# Design review: a minibinder against a Glomeraceae SPX domain-containing protein

The binder covered a largely helical surface of its target, an SPX domain-containing protein from Glomeraceae, where aromatic and aliphatic side chains lay among polar and charged ones. The sequence used may represent a single domain of that protein.

Target sequence: MKFGKYLLENQVSEWSRQYVDYKKLKNRLRPLISQYREYSLVTTAAERSFFETLKDEVDKVELFYLELLDDLRTDFQSLILQSYRLQQHPSAAPTFHDLSQKLHILTKNLALVKTNYIALNKLAIKKVCKKHAKYAGGCGSSVEIENYRVTITKTIQEERAWWKKGKLIVTELLEEAKNFQWELCKMTIKHYHDMIP

Starting design, an 88-residue helical minibinder: SNKPALTAPLLVIILLAYDVDSDSEKIIRNMKERIKVIIEVLSKYKDYPKLQKIVKKLKKIQKSDDKEEMKKLFKEVIKIAKEVIKEQ

Here is the predicted structure of the unmutated complex.
């Protein structure tokens, strides 16, 4: 299966517009590949267009990741507070069942940020940069474009490390949420049964 | 009935599947310790065949050291767990 189709088929539907637009990036590569094959040269405009589009897609993905993570953190803190209130007043709304369902959805979304959103976007960027390097990288480029290319690639893959640092942050929050869901599970069972030691 | 006491551990099982891919022996051990508690809870529902299928598969997961075997078993358990949750 082509990666572009794989990417579209495996997106979380609620986030479908927030993934790297792989088709757009590939379309920006086509002029570069054509110029290289025909003239063994690549225009500055074509290189700049590709890398500016790449930068825009990376910025979009990072911004959405940060917004989504902030929302999930806020929701998680709210669920923690509701759980403490429920421990004090077991008949209060929302019930143990309601909190368990909400926490499960939150924890599942954290897992999807890690295993789907970060992973697919990182892979899409890696594949398009690899494709660029194969056909267009270094051919007839000015020093300015070469420096721009190196800076963008290094930022995306190494120095900025938003997906590496972001993966670590999400992993830590996911573990906190899973542990809290386990604690809520034990409290729920104890409230309704005498089976949990 | 005890719907929340049944649904809560089933929801946890779905999340425990993510621990199988961990490189941390501590995470895998913690997962199996939680599975042991869930087995005890679900084993009480002897007249509920879907829950006893889950218990049987969870016992296999607890004893397994093969990540691919555990992943396969979790996929089967999650399917049944979702069906039980819908029935509640």
């Amino acid at each position: 299966m082509k990666f572009g189709k794989y990417l579209l088929e495996n997106q979380v539907s609620e986030w479908s517009r927030q993934y790297v637009d792989y088709k757009k990036l590939k379309n920006r590569l086509r002029p570069l590949i054509s110029q290289y094959r025909e003239y063994s040269l690549v225009t500055t405009a074509a290189e700049r267009s590709f890398f500016e589009t790449l930068k825009d897609e990376v910025d979009k993905v990072e911004l959405f990741y940060l917004e989504l993570l902030d929302d999930l953190r806020t929701d998680f803190q709210s669920l923690i507070l509701q759980s403490y209130r429920l421990q004090q007043h077991p008949s209060a709304a929302p019930t143990f069942h309601d909190l368990s369902q909400k926490l499960h959805i939150l924890t599942k979304n954290l897992a999807l940020v890690k295993t789907n959103y970060i992973a697919l976007n990182k892979l899409a960027i890696k594949k398009v940069c690899k494709k660029h390097a194969k056909y267009a990288g270094g051919c007839g480029s000015s020093v300015e474009i070469e420096n721009y290319r190196v800076t963008i690639t290094k930022t995306i893959q190494e120095e900025r490390a938003w997906w590496k640092k972001g993966k670590l942050i999400v992993t830590e929050l996911l573990e906190e949420a899973k542990n809290f869901q386990w604690e809520l599970c034990k409290m729920t069972i104890k409230h309704y049964h005498d089976m949990i030691p | 009935s005890n719907k929340p006491a049944l649904t809560a551990p089933l929801l946890v099982i779905i999340l425990l599947a993510y621990d199988v891919d961990s490189d941390s022996e501590k995470i895998i051990r913690n997962m199996k310790e939680r599975i042991k508690v869930i087995i005890e809870v679900l084993s009480k529902y002897k007249d509920y065949p879907k829950l006893q299928k889950i218990v049987k598969k969870l016992k296999k997961i607890q004893k397994s050291d093969d990540k691919e075997e555990m992943k396969k078993l979790f996929k089967e358990v999650i399917k049944i767990a979702k069906e039980v949750i819908k029935e509640q």

All structures and binding changes described here were computed, and none was measured at the bench. In each round, a script introduced mutations into the incumbent, the best design so far, and the variant was compared with it.

## Round 1: R34M, E40I and K44G

All three mutations fell in the binder's second helix. Arg34 had hydrogen-bonded to target Asn179 and rested against Trp182, Lys44 had touched target Met195, and Glu40 had no steady partner.

Predicted binding was much weaker, and the starting design stayed. The variant could not be placed reliably on the target. Losing the arginine's hydrogen bond may have mattered, but the three changes could not be separated.

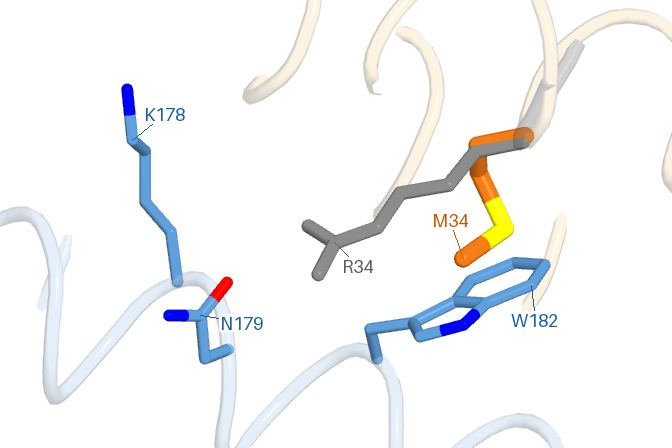
R34M overlaid on the earlier pose, with the old side chain gray, the new one orange and target Lys178, Asn179 and Trp182 blue. Throughout, dashed lines are the polar contacts of just the one model drawn; the text counts only contacts that most of the models share.

## Round 2: N2Y

Asn2, in the binder's N-terminal loop, had lain against target His193 and hydrogen-bonded to it. Tyrosine was predicted to be tolerated, but did not displace the incumbent. It found no lasting contact, suggesting that this link to His193 was dispensable.

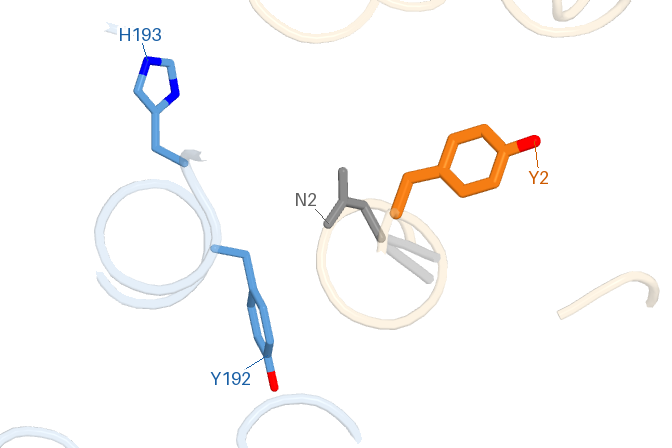
N2Y beside target Tyr192 and His193.

## Round 3: N30V, R34P and E40R

In the binder's second helix, Asn30 had grazed target Asn179, Arg34 had engaged Asn179 and Trp182, and Glu40 had made no consistent contact.

The combination was predicted to diminish binding greatly and was dropped. No dependable bound arrangement emerged. Proline removes the arginine's interactions and tends to disrupt helices, making it a plausible cause, though it was not tested alone.

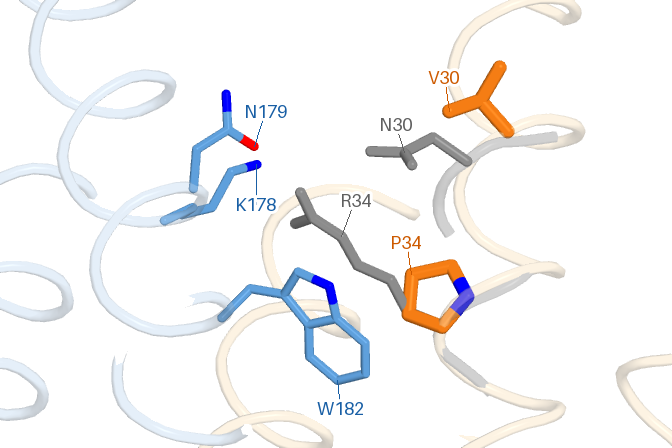
R34P and N30V overlaid on the earlier pose, near target Lys178, Asn179 and Trp182.

## Round 4: P4D, P9L and L15E

Along the binder's first helix, Pro4 had touched target His97 and Tyr192, Pro9 had met Cys185 and Ile189, and Leu15 had nestled among His104, Thr107 and Gln181.

Predicted binding was reduced, so the incumbent remained. Glu15 hydrogen-bonded to target His104 and Thr107, but Asp4 lost Tyr192 and Leu9 lost Ile189. Binder Ile14 and Val41 also lost their packing. The new polar bonds may not have repaid those losses and the cost of partly burying a charge.

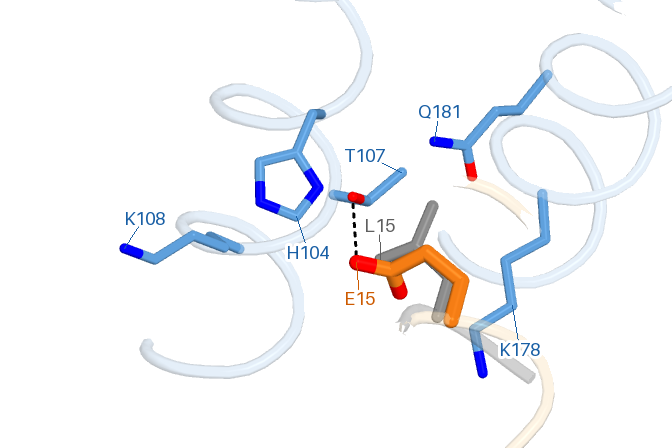
L15E among target His104, Thr107, Lys108, Lys178 and Gln181.

## Round 5: N2S

Serine replaced binder Asn2, the loop residue bonded to target His193. The mutation was predicted to be damaging and was discarded. Ser2 had no steady partner, while binder Ala5 gained contact with target Tyr192. Tyrosine at position 2 had given up the same bond without penalty, so the contacts did not explain this result.

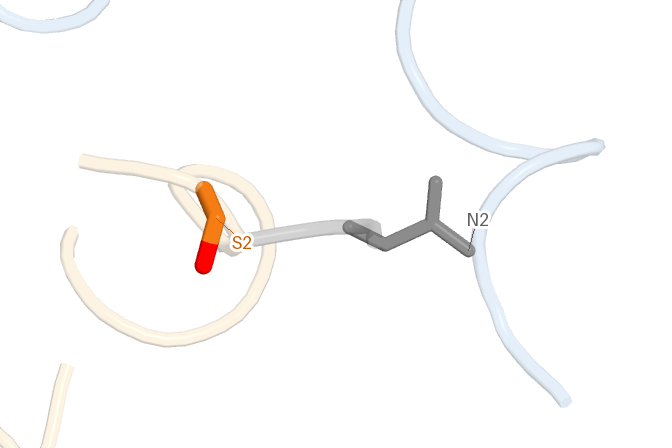
N2S, with the old binder overlaid on the new pose and no target residue near enough to draw.

## Round 6: L11F

Leu11, in the binder's first helix, had sat against target Ser100, Gln101 and His104. With phenylalanine, predicted binding was essentially unchanged, and leucine stayed. The ring kept those neighbours and reached target Gln181. Elsewhere, binder Thr7 gained a hydrogen bond to target His97, and binder Leu15 traded His104 for Lys178. The site apparently had room for a ring without rewarding it.

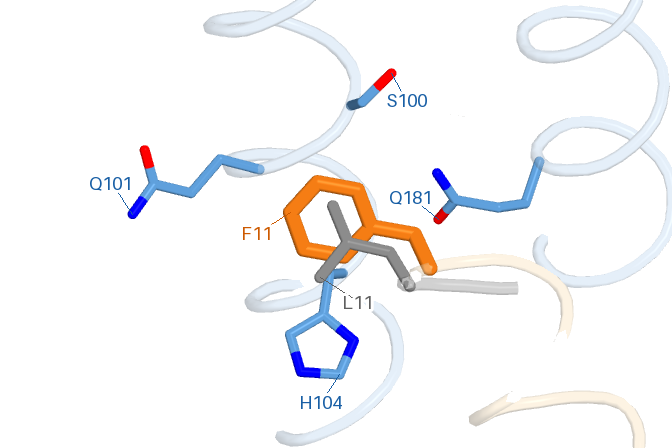
L11F against target Ser100, Gln101, His104 and Gln181.

## Round 7: L11Y

Tyrosine next took the place of binder Leu11 beside target Ser100, Gln101 and His104. It was predicted to be tolerated, leaving the incumbent in place. Tyr11 preserved that packing but formed no hydrogen bond to the target, suggesting that its hydroxyl added little.

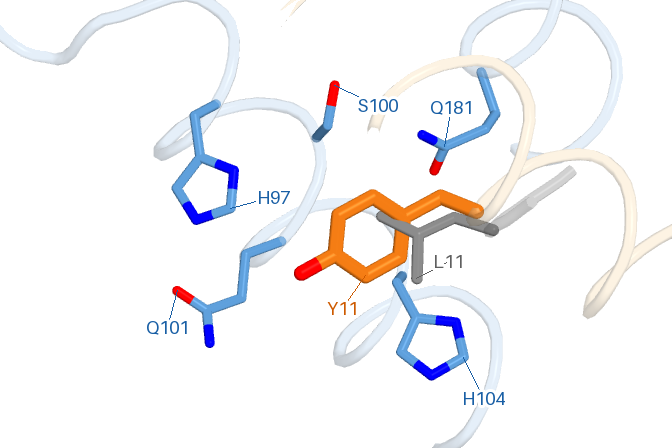
L11Y with target His97, Ser100, Gln101, His104 and Gln181.

## Round 8: R34N

This mutation changed only binder Arg34, the partner of target Asn179 and Trp182. Predicted binding was far weaker, and the variant was set aside. It had no well-defined position on the target. Asparagine can form hydrogen bonds, but was probably too short to reach Asn179 while covering the tryptophan ring. Loss of the arginine could therefore also account for rounds 1 and 3.

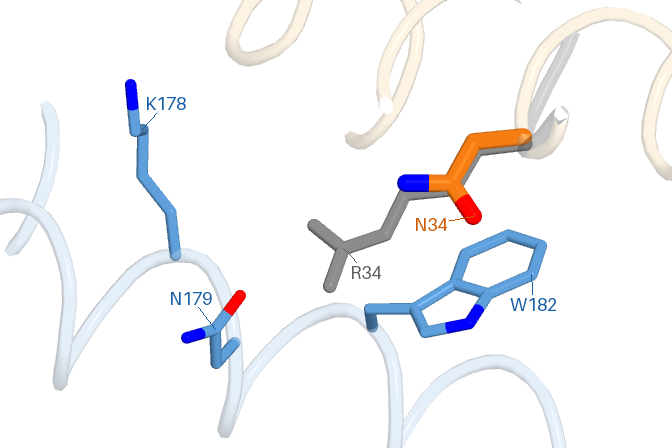
R34N overlaid on the earlier pose, beside target Lys178, Asn179 and Trp182.

## Round 9: K3S, I14V and V41A

Three binder side chains were shortened. Lys3 had brushed target His97, Ile14 had leaned on His104, and Val41 had met Ile189.

Predicted binding stayed about the same, and none of the mutations was kept. Val14 and Ala41 retained their partners, while Ser3 grazed target Tyr192. The binder shifted, with its Leu15 leaving target His104 and Thr107 for Lys178. That adjustment may have accommodated the smaller residues.

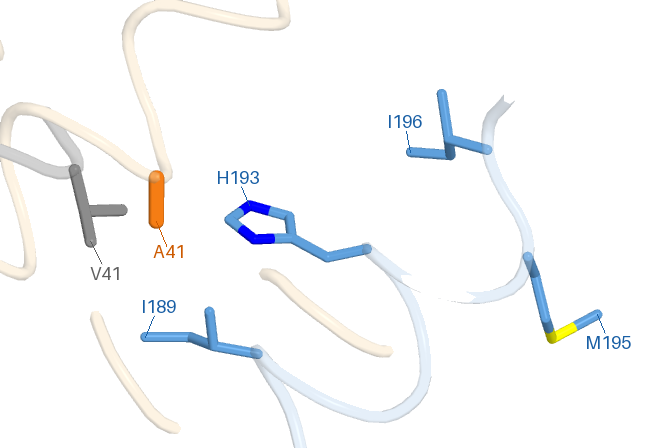
V41A near target Ile189, His193, Met195 and Ile196.

## Round 10: L11I, D19E and K44L

Binder Leu11 had contacted target Ser100, Gln101 and His104, and binder Lys44 had touched Met195. Asp19, in the first helix, had formed a salt bridge with target Lys178 close to the like-charged Glu175.

Together the mutations were predicted to be severely damaging and were rejected. No reliable complex was obtained, leaving the cause uncertain. Isoleucine's branching near the backbone, a longer acid approaching Glu175, or loss of the binder's lysine could each have contributed.

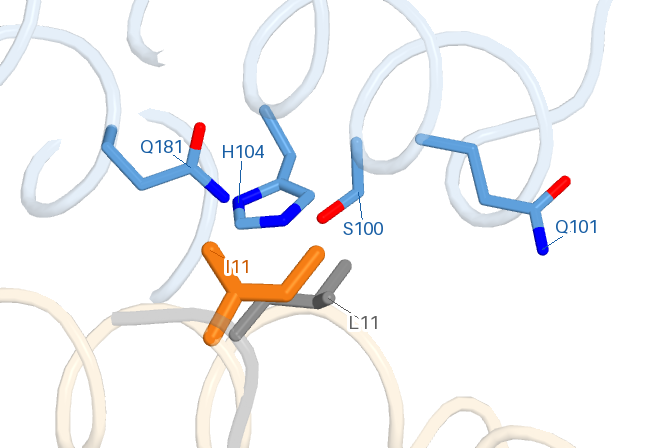
L11I with target Ser100, Gln101, His104 and Gln181.

## Round 11: P9V

Pro9, in the binder's first helix, had spanned target Cys185 and Ile189. Valine left predicted binding about level and was not adopted. It kept only Ile189, which gained contact with binder Ala5 and lost it with binder Val41. The nonpolar packing seemed to redistribute without net benefit.

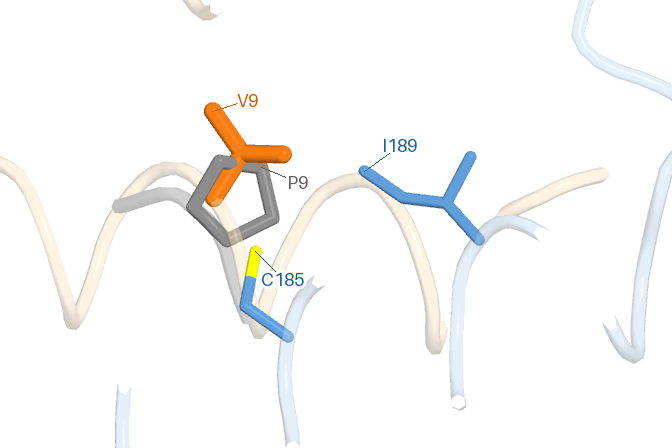
P9V beside target Cys185 and Ile189.

## Round 12: I38V

Ile38, in the binder's second helix, had pressed against target Trp182. Trimming it by one carbon was predicted to diminish binding sharply, so isoleucine stayed. Val38 only skimmed the ring, and binder Leu15 moved off target His104 and Thr107. Leu15 had lost those contacts harmlessly in round 9, making poorer coverage of Trp182 the likelier explanation.

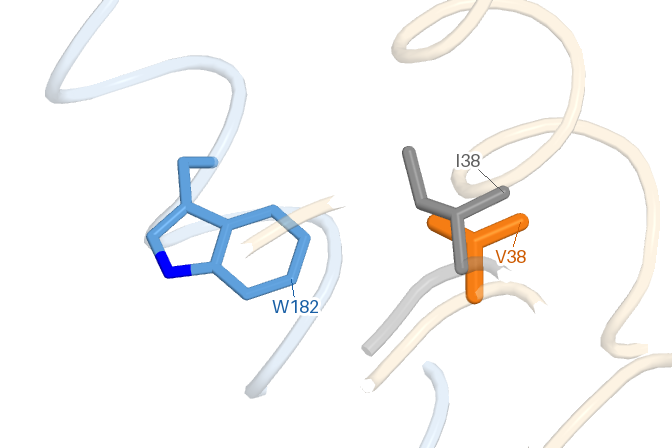
I38V next to target Trp182.

## Round 13: Y18Q, Y45F and Q62R

In the binder's first helix, Tyr18 had lightly touched target Ala111. Tyr45, in a binder loop, had hydrogen-bonded to target His193, while Gln62 in the third helix had no regular partner.

Predicted binding was improved, and this variant became the incumbent. Gln18 hydrogen-bonded to target Lys178, whereas Phe45 and Arg62 made no steady contact. Binder Thr7 bonded to target His97, and binder Leu15 again exchanged His104 and Thr107 for Lys178. The glutamine's bond was a plausible source of the gain, but no variant isolated it.

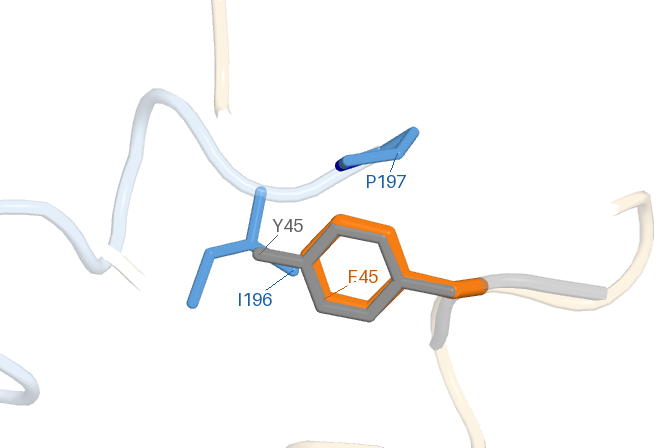
Y45F near target Ile196 and Pro197, with the old binder overlaid on the new pose.

## Round 14: A8I, L11K and F45H

In the new incumbent, Ala8 had fitted against target Cys185 and Thr188, Leu11 had touched Ser100 and His104, and Phe45 had lacked a steady partner.

Predicted binding was greatly reduced, and the round 13 design stood. Ile8 additionally reached target Phe96 and Ser100, Lys11 merely brushed His97, and His45 remained unengaged. Binder Thr7 lost its hold on target His97. Extra bulk at position 8 or charge at position 11 may have disturbed the seating of the first helix.

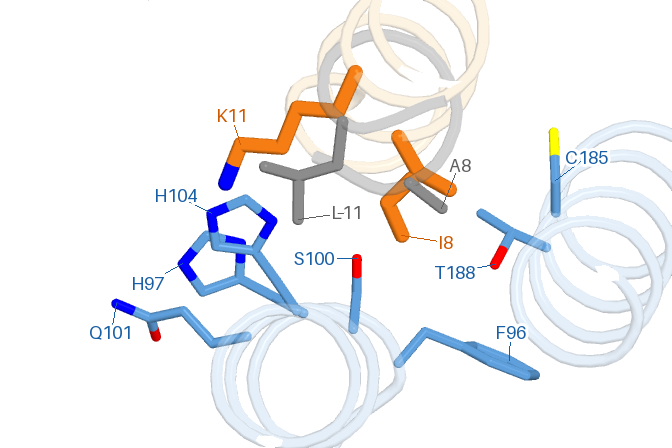
A8I and L11K amid target Phe96, His97, Ser100, His104, Cys185 and Thr188.

## Round 15: L15T

Binder Leu15 now lay against target Lys178 and Gln181. Threonine was predicted to boost binding and was carried forward. It kept both contacts and added a hydrogen bond to Gln181, while binder Lys3, Pro4 and Val12 gained packing with target His97, Met195 and Gln181, respectively. A small, neutral hydroxyl side chain probably suited these polar surroundings. Glutamate had also formed hydrogen bonds here in round 4, but carried a charge and came with other mutations.

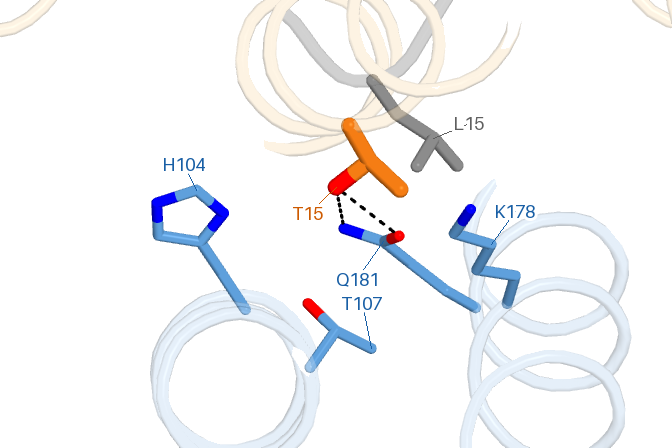
L15T among target His104, Thr107, Lys178 and Gln181.

## The resulting design

The best design was the round 15 variant, carrying L15T, Y18Q, Y45F and Q62R. Its predicted binding was much stronger than that of the starting design, and its interface was modelled with confidence. In this complex, binder Lys44 and Phe45 both rested on target Ile196 and Pro197.

Final sequence: SNKPALTAPLLVIITLAQDVDSDSEKIIRNMKERIKVIIEVLSKFKDYPKLQKIVKKLKKIRKSDDKEEMKKLFKEVIKIAKEVIKEQ

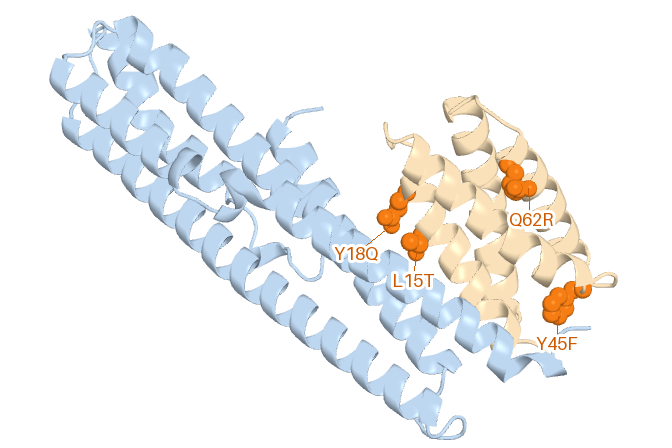
The whole final complex, with the target pale blue, the binder pale orange and side chains that differ from the start as orange spheres.

## What this target wants from a binder

The predictions most clearly favored close coverage of target Trp182. Binder Val12, Arg34, Val37 and Ile38 surrounded it, with the arginine also bonding to target Asn179. Both the long arginine at 34 and the full bulk of isoleucine at 38 appeared necessary.

Along the binder's first helix, the favored pattern was a small residue at 8 facing target Cys185 and Thr188, and leucine or an aromatic ring at 11 facing Ser100, Gln101 and His104. Neutral hydrogen-bonding residues at 15 and 18 met target Gln181 and Lys178, with the more direct evidence for Thr15. Binder Asp19 kept its salt bridge to Lys178, while valine at 9 or 14 and alanine at 41 were tolerated without gain.

The predictions argued most firmly against replacing binder Arg34 or shortening Ile38, and also disfavored serine at 2. Bulk at 8, lysine or isoleucine at 11, acid at 15, and changes to Asp19 or Lys44 warranted caution, although each was tested only alongside other mutations.